# Nanobody design review: an IclR helix-turn-helix protein

The target is an IclR helix-turn-helix domain-containing protein from Halorientalis.

Target sequence: MQRDTRADSGWGFVADHDSMATIIDTLLDLDPEETYTRSELADETGIALKTLHLMDDVDGVVDLGLLDRHHPEDQEVYYTVNADSPVLEAAREFEQAVEANR

Starting nanobody, numbered sequentially along the chain: EVQLVESGGGLVQPGGSLTLSCAASGFTRPVYRMAWYRQAPGKKRELVAGISFRGRTAYMDSVKGRFTISRDNAKNSVYLQMNSLRAEDTAVYYCATVRGARFGLDGDDPKILWGQGTLVTVSS

In silico complex, binder last:
Amino acid sequence: MQRDTRADSGWGFVADHDSMATIIDTLLDLDPEETYTRSELADETGIALKTLHLMDDVDGVVDLGLLDRHHPEDQEVYYTVNADSPVLEAAREFEQAVEANR
Amino acid sequence: EVQLVESGGGLVQPGGSLTLSCAASGFTRPVYRMAWYRQAPGKKRELVAGISFRGRTAYMDSVKGRFTISRDNAKNSVYLQMNSLRAEDTAVYYCATVRGARFGLDGDDPKILWGQGTLVTVSS
């Protein structure tokens, strides 16, 4: 109900997900050449692993193209930051604009 | 190729201050995680302070409030401002870059690239 009202906009989507802003802020600081498991993302974001696992926030970040999910046959699922993500680049530009106006 | 060059070590009195500097060169990509480690005689190398690309910092407990890590991404450099120095801060200090998800606590991680170290001696 509340999600339906605000999900029409990108900022509404971020506002409807308590962890999304924290996740995006963290992704701006991660090396796109490295790999991260869900547990490592929890450590990096400071979000409890249970919360990160039980919520769709990571799936939302993958669906929006900020993270790529990888599932090799014999290994744990891991993620990489999509350096070419237009959403991630826009977030980076937003951060730069905020910093320039402090 | 890639290298880390430390400077600023020396002899200083208790209560004194030093600034350590480290310049990273030869990297073809941004250096995301930089840190200072130290090793006192007979002890394991230990993480002193770390800093992320965007400036998030972490410190070992015994240096909090006395040491400040900072970086200049345009110069690919990291600094350690050390104030209120004590005899127990005497060590060889190493600049490091760390690849991967997190800093190595005791410096055993093979993803750590080390500088050659700079000696800090705190003595009367």
């Amino acid at each position: 109900m509340q999600r339906d009202t605000r999900a029409d906009s990108g900022w509404g989507f971020v506002a409807d997900h308590d962890s999304m802003a924290t996740i995006i802020d963290t992704l701006l600081d991660l090396d796109p050449e490295e790999t991260y498991t869900r547990s490592e993302l929890a450590d990096e974001t400071g979000i409890a692993l249970k919360t990160l696992h039980l919520m769709d926030d990571v799936d939302g970040v993958v669906d929006l193209g900020l993270l790529d999910r990888h599932h090799p046959e014999d290994q744990e699922v891991y993620y990489t930051v999509n350096a070419d993500s237009p959403v991630l680049e826009a977030a980076r530009e937003f951060e730069q604009a905020v910093e320039a106006n402090r | 190729e890639v290298q880390l060059v430390e400077s600023g070590g020396g002899l200083v009195q208790p209560g004194g201050s030093l600034t350590l500097s480290c310049a990273a060169s030869g990297f073809t990509r941004p250096v995301y995680r930089m840190a200072w480690y130290r090793q006192a005689p007979g002890k394991k190398r230990e993480l002193v302070a770390g800093i992320s690309f965007r400036g998030r910092t972490a410190y070992m407990d015994s240096v909090k409030g006395r040491f400040t890590i900072s970086r200049d991404n345009a110069k690919n450099s990291v600094y350690l401002q050390m104030n209120s120095l004590r005899a127990e801060d005497t060590a060889v200090y190493y600049c490091a870059t760390v690849r991967g998800a997190r800093f190595g606590l005791d410096g055993d991680d093979p993803k750590i690239l080390w500088g050659q170290g700079t000696l800090v001696t705190v003595s009367s």

All structures and binding outcomes here are computed predictions, and none has been measured.

## The binder loops around target residues 25 to 36

Round 1 combines Y32->I in the binder's CDR1 with G100->Y in CDR3, and the variant ranks lower than the starting design, which remains the baseline. Binder Y32 lies against target D29, L30, D31 and P32, where a helix runs into a loop, while binder G100 only grazes target E34 and Y36. The variant cannot be placed reliably on the target. Losing the aromatic ring or crowding CDR3 could each be responsible.

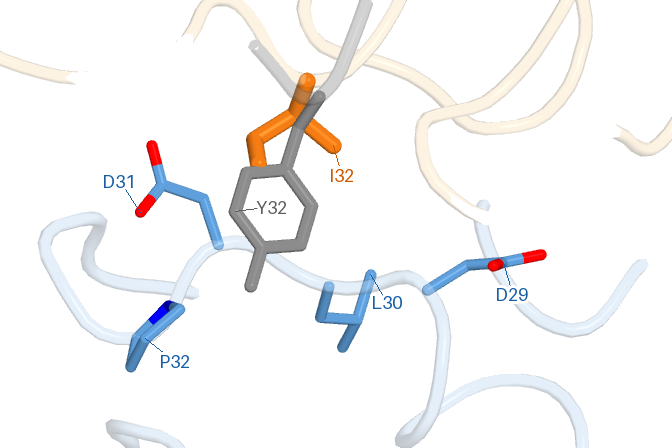
Y32->I beside target D29, L30, D31 and P32, with the old side chain in gray, the new one in orange and target residues in blue. These views use one predicted model apiece and draw its polar contacts as dashes; the text goes by what most predictions agree on, which may be fewer bonds.

In round 2, R56->W in CDR2 and K111->R in CDR3 give a design predicted to bind more weakly. Binder R56 forms a salt bridge with target D29, whereas binder K111 hardly reaches target E34. No dependable complex emerges after the change. Tryptophan removes a paired charge while the other mutation conserves charge, so position 56 is the likelier cause, though this round cannot separate them.

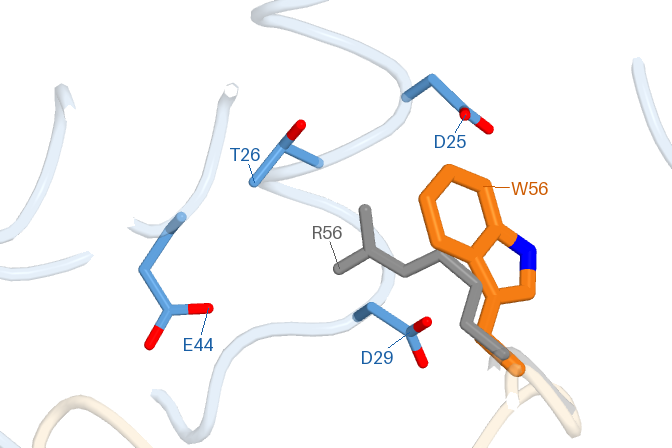
R56->W with target D25, T26, D29 and E44.

Round 3 makes S52->T in CDR2 and ranks about level with the baseline. Threonine keeps serine's hydrogen bond to target D29 and, with its extra methyl group, also rests against that residue. The added contact brings no clear gain, and serine stays.

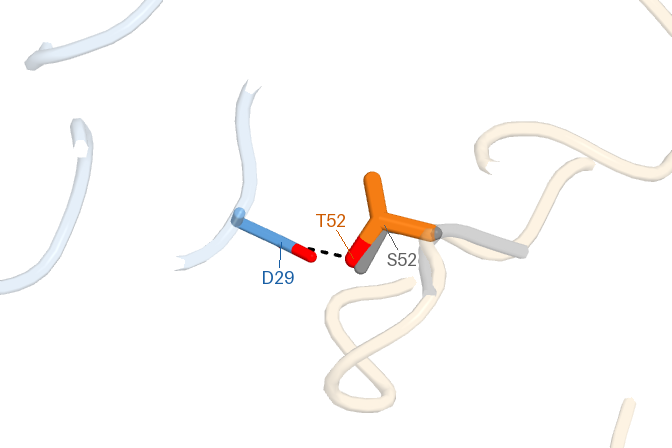
S52->T next to target D29.

Round 4 pairs R54->S in CDR2 with A101->S in CDR3, and the design ranks lower. Binder R54 makes salt bridges with target D25 and E95, hydrogen bonds to the D25 backbone and lies along target L28 and D29, while its own backbone hydrogen bonds to D29. Binder A101 sits against target Y36 and E40. The variant's placement is uncertain. Serine lacks arginine's reach and charge, but a new hydroxyl at position 101 may also carry a cost.

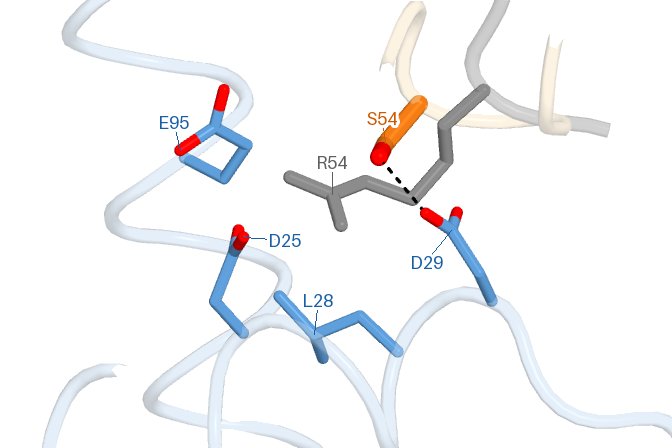
R54->S with target D25, L28, D29 and E95.

With Y32->N alone, the round 5 design is predicted to bind more weakly. The tyrosine's packing across target D29 to P32 gives way to a complex with no well-defined arrangement. This time the loss belongs to binder position 32, and it suggests that a small amide cannot replace the broad face of the ring.

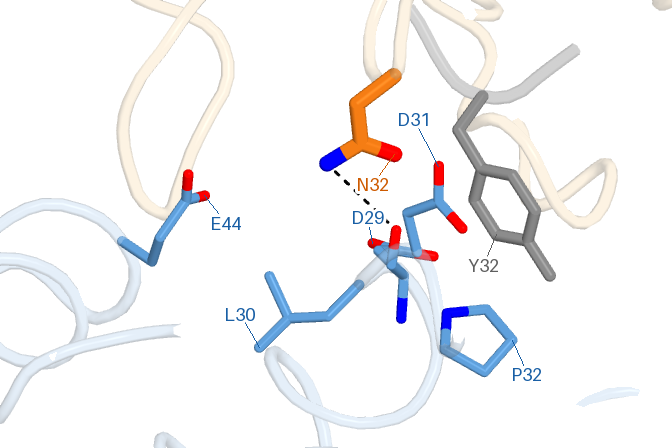
Y32->N with target D29, L30, D31, P32 and E44.

## CDR2, CDR3 and the target's acidic side chains

Round 6 tries R102->K in CDR3, and the ranking is essentially unchanged. Lysine forms a salt bridge with target D43 just as arginine does, so either long, positive side chain appears to serve equally here. The baseline keeps arginine.

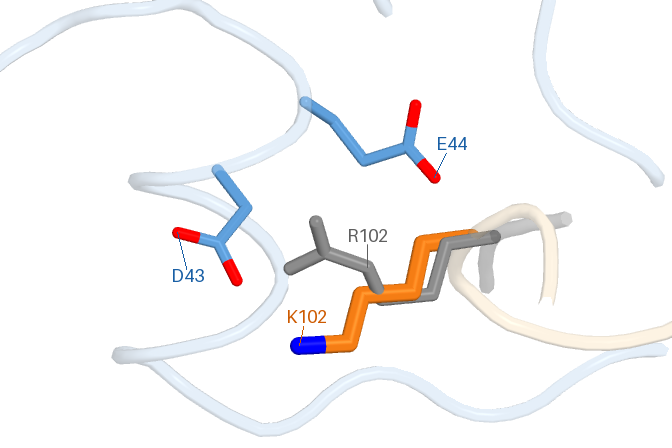
R102->K near target D43 and E44.

F53->Y in CDR2, the mutation of round 7, also ranks about the same. Binder F53 only brushes target D29, while Y53 hydrogen bonds to it through the binder backbone. That bond does not use the new hydroxyl and yields no evident advantage, so the mutation is not kept.

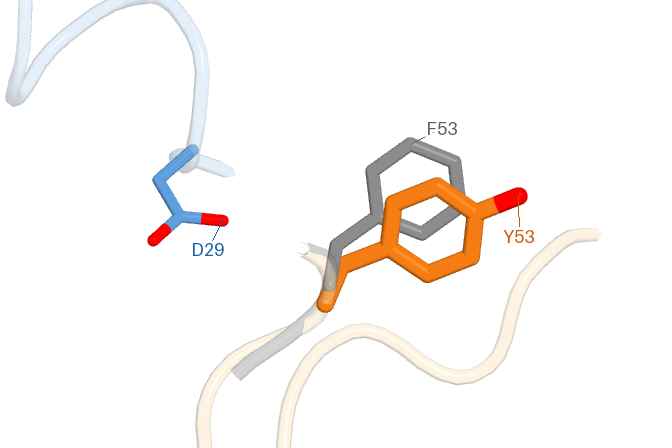
F53->Y beside target D29.

Round 8 introduces R56->T by itself, and predicted binding weakens. Threonine is short and neutral, unable to reproduce the salt bridge from binder R56 to target D29, and the variant has no trustworthy docked position. Together with round 2, this points to a need for a positive charge that can reach the aspartate.

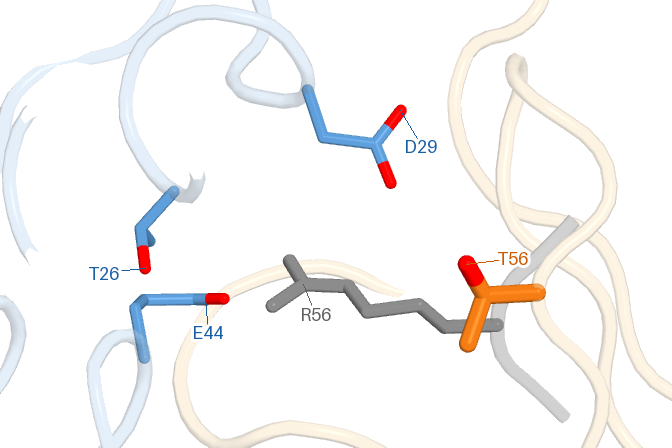
R56->T with target T26, D29 and E44.

In round 9, R54->N and A101->H together rank lower. The baseline's links from binder R54 to target D25, L28, D29 and E95, and from binder A101 to target Y36 and E40, have no reliable counterpart because the variant's binding mode is unresolved. Asparagine gives up the charge, and histidine may be too large for the alanine's space. As in round 4, the effects cannot be told apart.

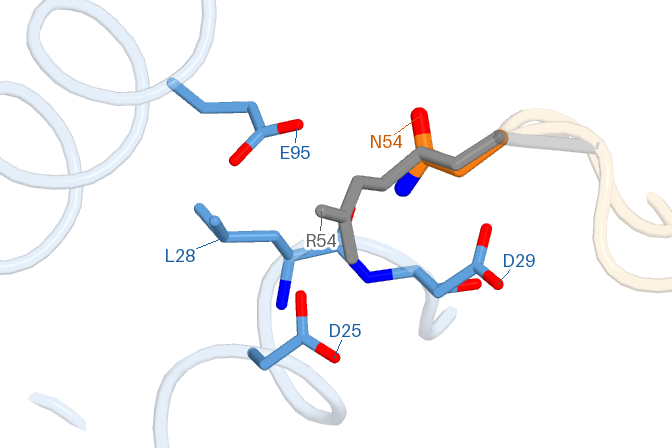
R54->N with target D25, L28, D29 and E95, the variant laid onto the earlier design's pose.

Round 10 joins S52->T with F53->L in CDR2, and the pair ranks higher, becoming the new baseline. Binder T52 retains the hydrogen bond to target D29 and adds packing against it. Binder L53 makes a backbone hydrogen bond to the same aspartate, which F53 scarcely touches. Similar contacts appear separately in rounds 3 and 7 without benefit, so the gain may come from having them together. Leucine is not tested alone, and its own share is unknown.

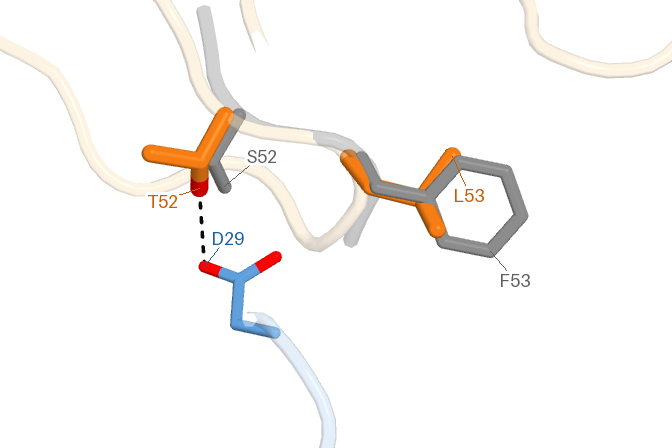
S52->T and F53->L around target D29.

From this baseline, round 11 makes T52->H and R54->K, and the result is predicted to bind far more weakly. No convincing bound arrangement remains. Histidine may not fit where binder T52 meets target D29. Lysine keeps the charge of binder R54 but lacks the flat, branched guanidinium group that suits bridging target D25 and E95. Either change could account for the drop.

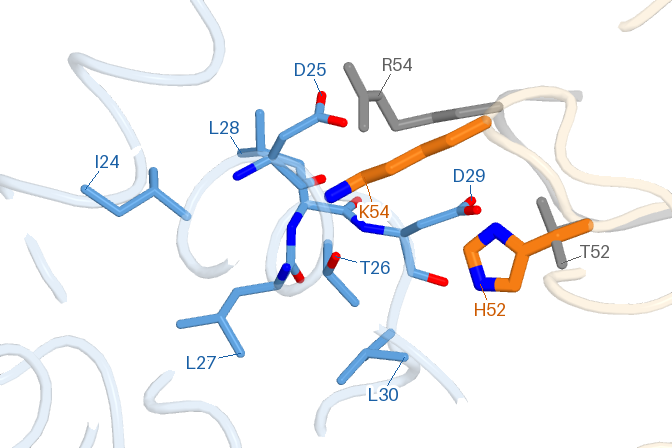
T52->H and R54->K with target residues I24 to L30, the variant laid onto the earlier design's pose.

## CDR3 near target E40 and E44, and CDR1 at the target loop

Round 12 makes R102->G, which ranks far higher and joins T52 and L53 in the baseline. In the round 10 design, binder R102 no longer shows its original salt bridge to target D43 and only skims target E40 and E44. G102 instead hydrogen bonds to E44 through its backbone. Glycine's small size and flexibility plausibly let the main chain approach the carboxylate. Even against an acidic surface, an arginine without a firm partner can be worth replacing.

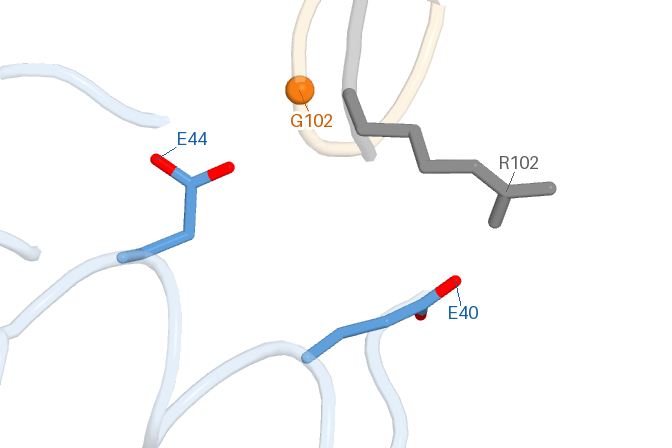
R102->G with target E40 and E44.

Round 13 follows with G102->K and ranks far lower. The backbone bond to target E44 disappears, and the lysine finds no lasting partner. Elsewhere, binder T52 loses its packing against target D29, while binder R29 gains a salt bridge to target E33 and binder G100 a backbone hydrogen bond to target E34. These gains do not compensate, which supports the view that position 102 works better through its backbone than through a positive side chain.

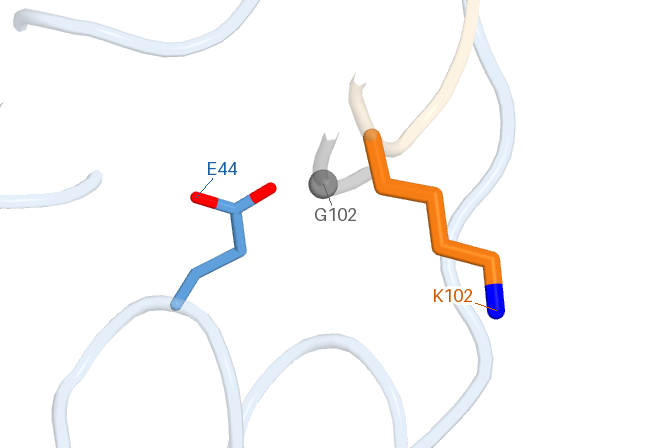
G102->K beside target E44.

Y32->S, in round 14, is predicted to bind far more weakly. Serine offers little of the surface that binder Y32 spreads over target D29, L30, D31 and P32, and the nanobody no longer settles into a clear position. A hydroxyl on a short side chain appears no substitute for the ring.

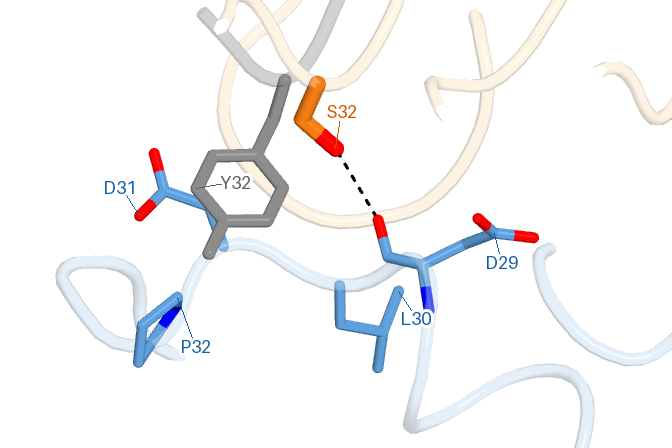
Y32->S with target D29, L30, D31 and P32.

Round 15 combines G100->L and G102->N, and the design ranks far below the baseline. Binder L100 presses against target Y36 and E40, where glycine made only glancing contact with E34 and Y36, but binder A101 loses its own packing on Y36 and E40. Binder N102 gives up the backbone bond to target E44 and merely brushes D43. Binder L53 also loses its bond to target D29.

There are gains too: binder R33 hydrogen bonds to the target D29 backbone, and binder R99 packs against target E34 and bonds to the target T35 backbone. The pattern suggests that the larger side chains shift the interface into a less favorable fit, though neither mutation can be blamed alone.

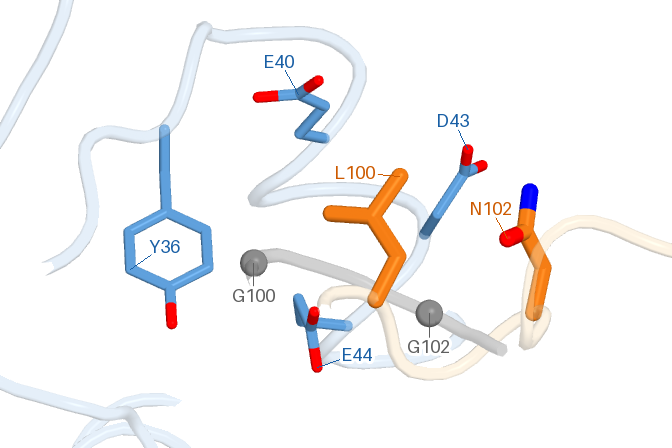
G100->L and G102->N with target Y36, E40, D43 and E44, the old binder laid onto the new pose.

In round 16, Y32->N comes with T52->S, and predicted binding is far weaker. The mutations remove the ring that covers target D29 to P32 and the methyl group of the threonine that leans on D29. The resulting complex is too uncertain to read contacts from. Round 5 makes the tyrosine's loss a likely contributor, while the cost of returning to serine remains open.

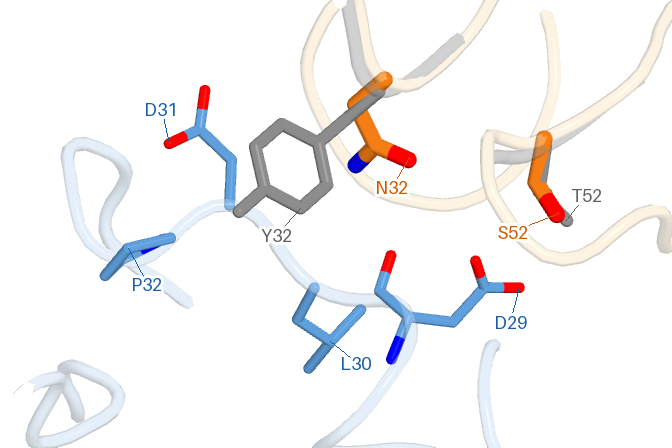
Y32->N and T52->S with target D29 to P32, the variant laid onto the earlier design's pose.

Round 17 tests G100->H alone, and it ranks far lower. In place of glycine's faint contact with target E34 and Y36, histidine hydrogen bonds to target E40 and packs against it, and binder R29 gains a salt bridge to target E33. These contacts do not explain the drop. One possibility, consistent with the tyrosine and leucine variants, is that CDR3 needs a backbone shape that glycine adopts most easily.

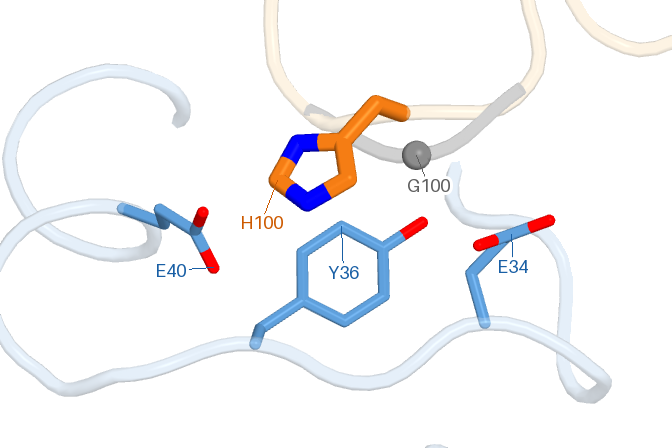
G100->H with target E34, Y36 and E40.

## The whole interface

The best design is that of round 12, carrying S52->T, F53->L and R102->G. It ranks far higher than the start, and its interface is predicted with moderate confidence.

Final sequence: EVQLVESGGGLVQPGGSLTLSCAASGFTRPVYRMAWYRQAPGKKRELVAGITLRGRTAYMDSVKGRFTISRDNAKNSVYLQMNSLRAEDTAVYYCATVRGAGFGLDGDDPKILWGQGTLVTVSS

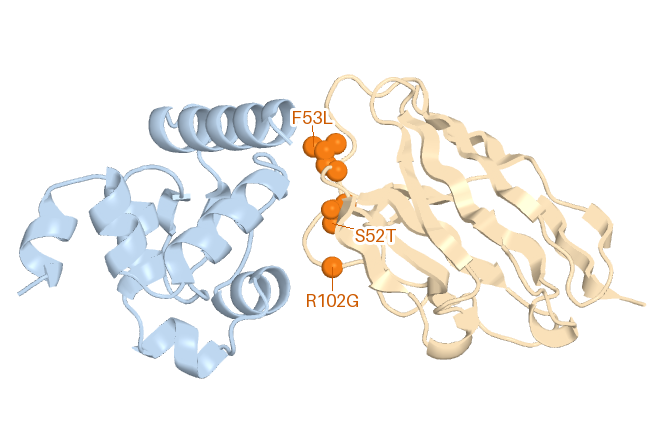
The final complex, with the target in pale blue, the binder in pale orange and the mutations S52->T, F53->L and R102->G as orange spheres.

The predictions favor a binder that meets this acidic surface with well-paired positive charges and surrounds target D29 with CDR2. That means arginine at binder position 56 for the salt bridge to D29, with T52 and L53 together supplying packing and hydrogen bonds. Binder R54, reaching target D25 and E95, also looks worth keeping, although it is only ever replaced alongside another mutation. Binder R29, R33 and R99 pair with target D31, E44 and E34 respectively, but their importance is untested.

In CDR1, the predictions favor tyrosine at position 32 across target D29 to P32, and disfavor small polar replacements. In CDR3 they favor small residues: glycine at 100, glycine at 102 with its backbone bonded to target E44 and, less certainly, alanine at 101 against target Y36 and E40. They argue against adding bulk to this stretch, restoring a positive side chain at 102, or trusting a mutation simply because it adds contacts.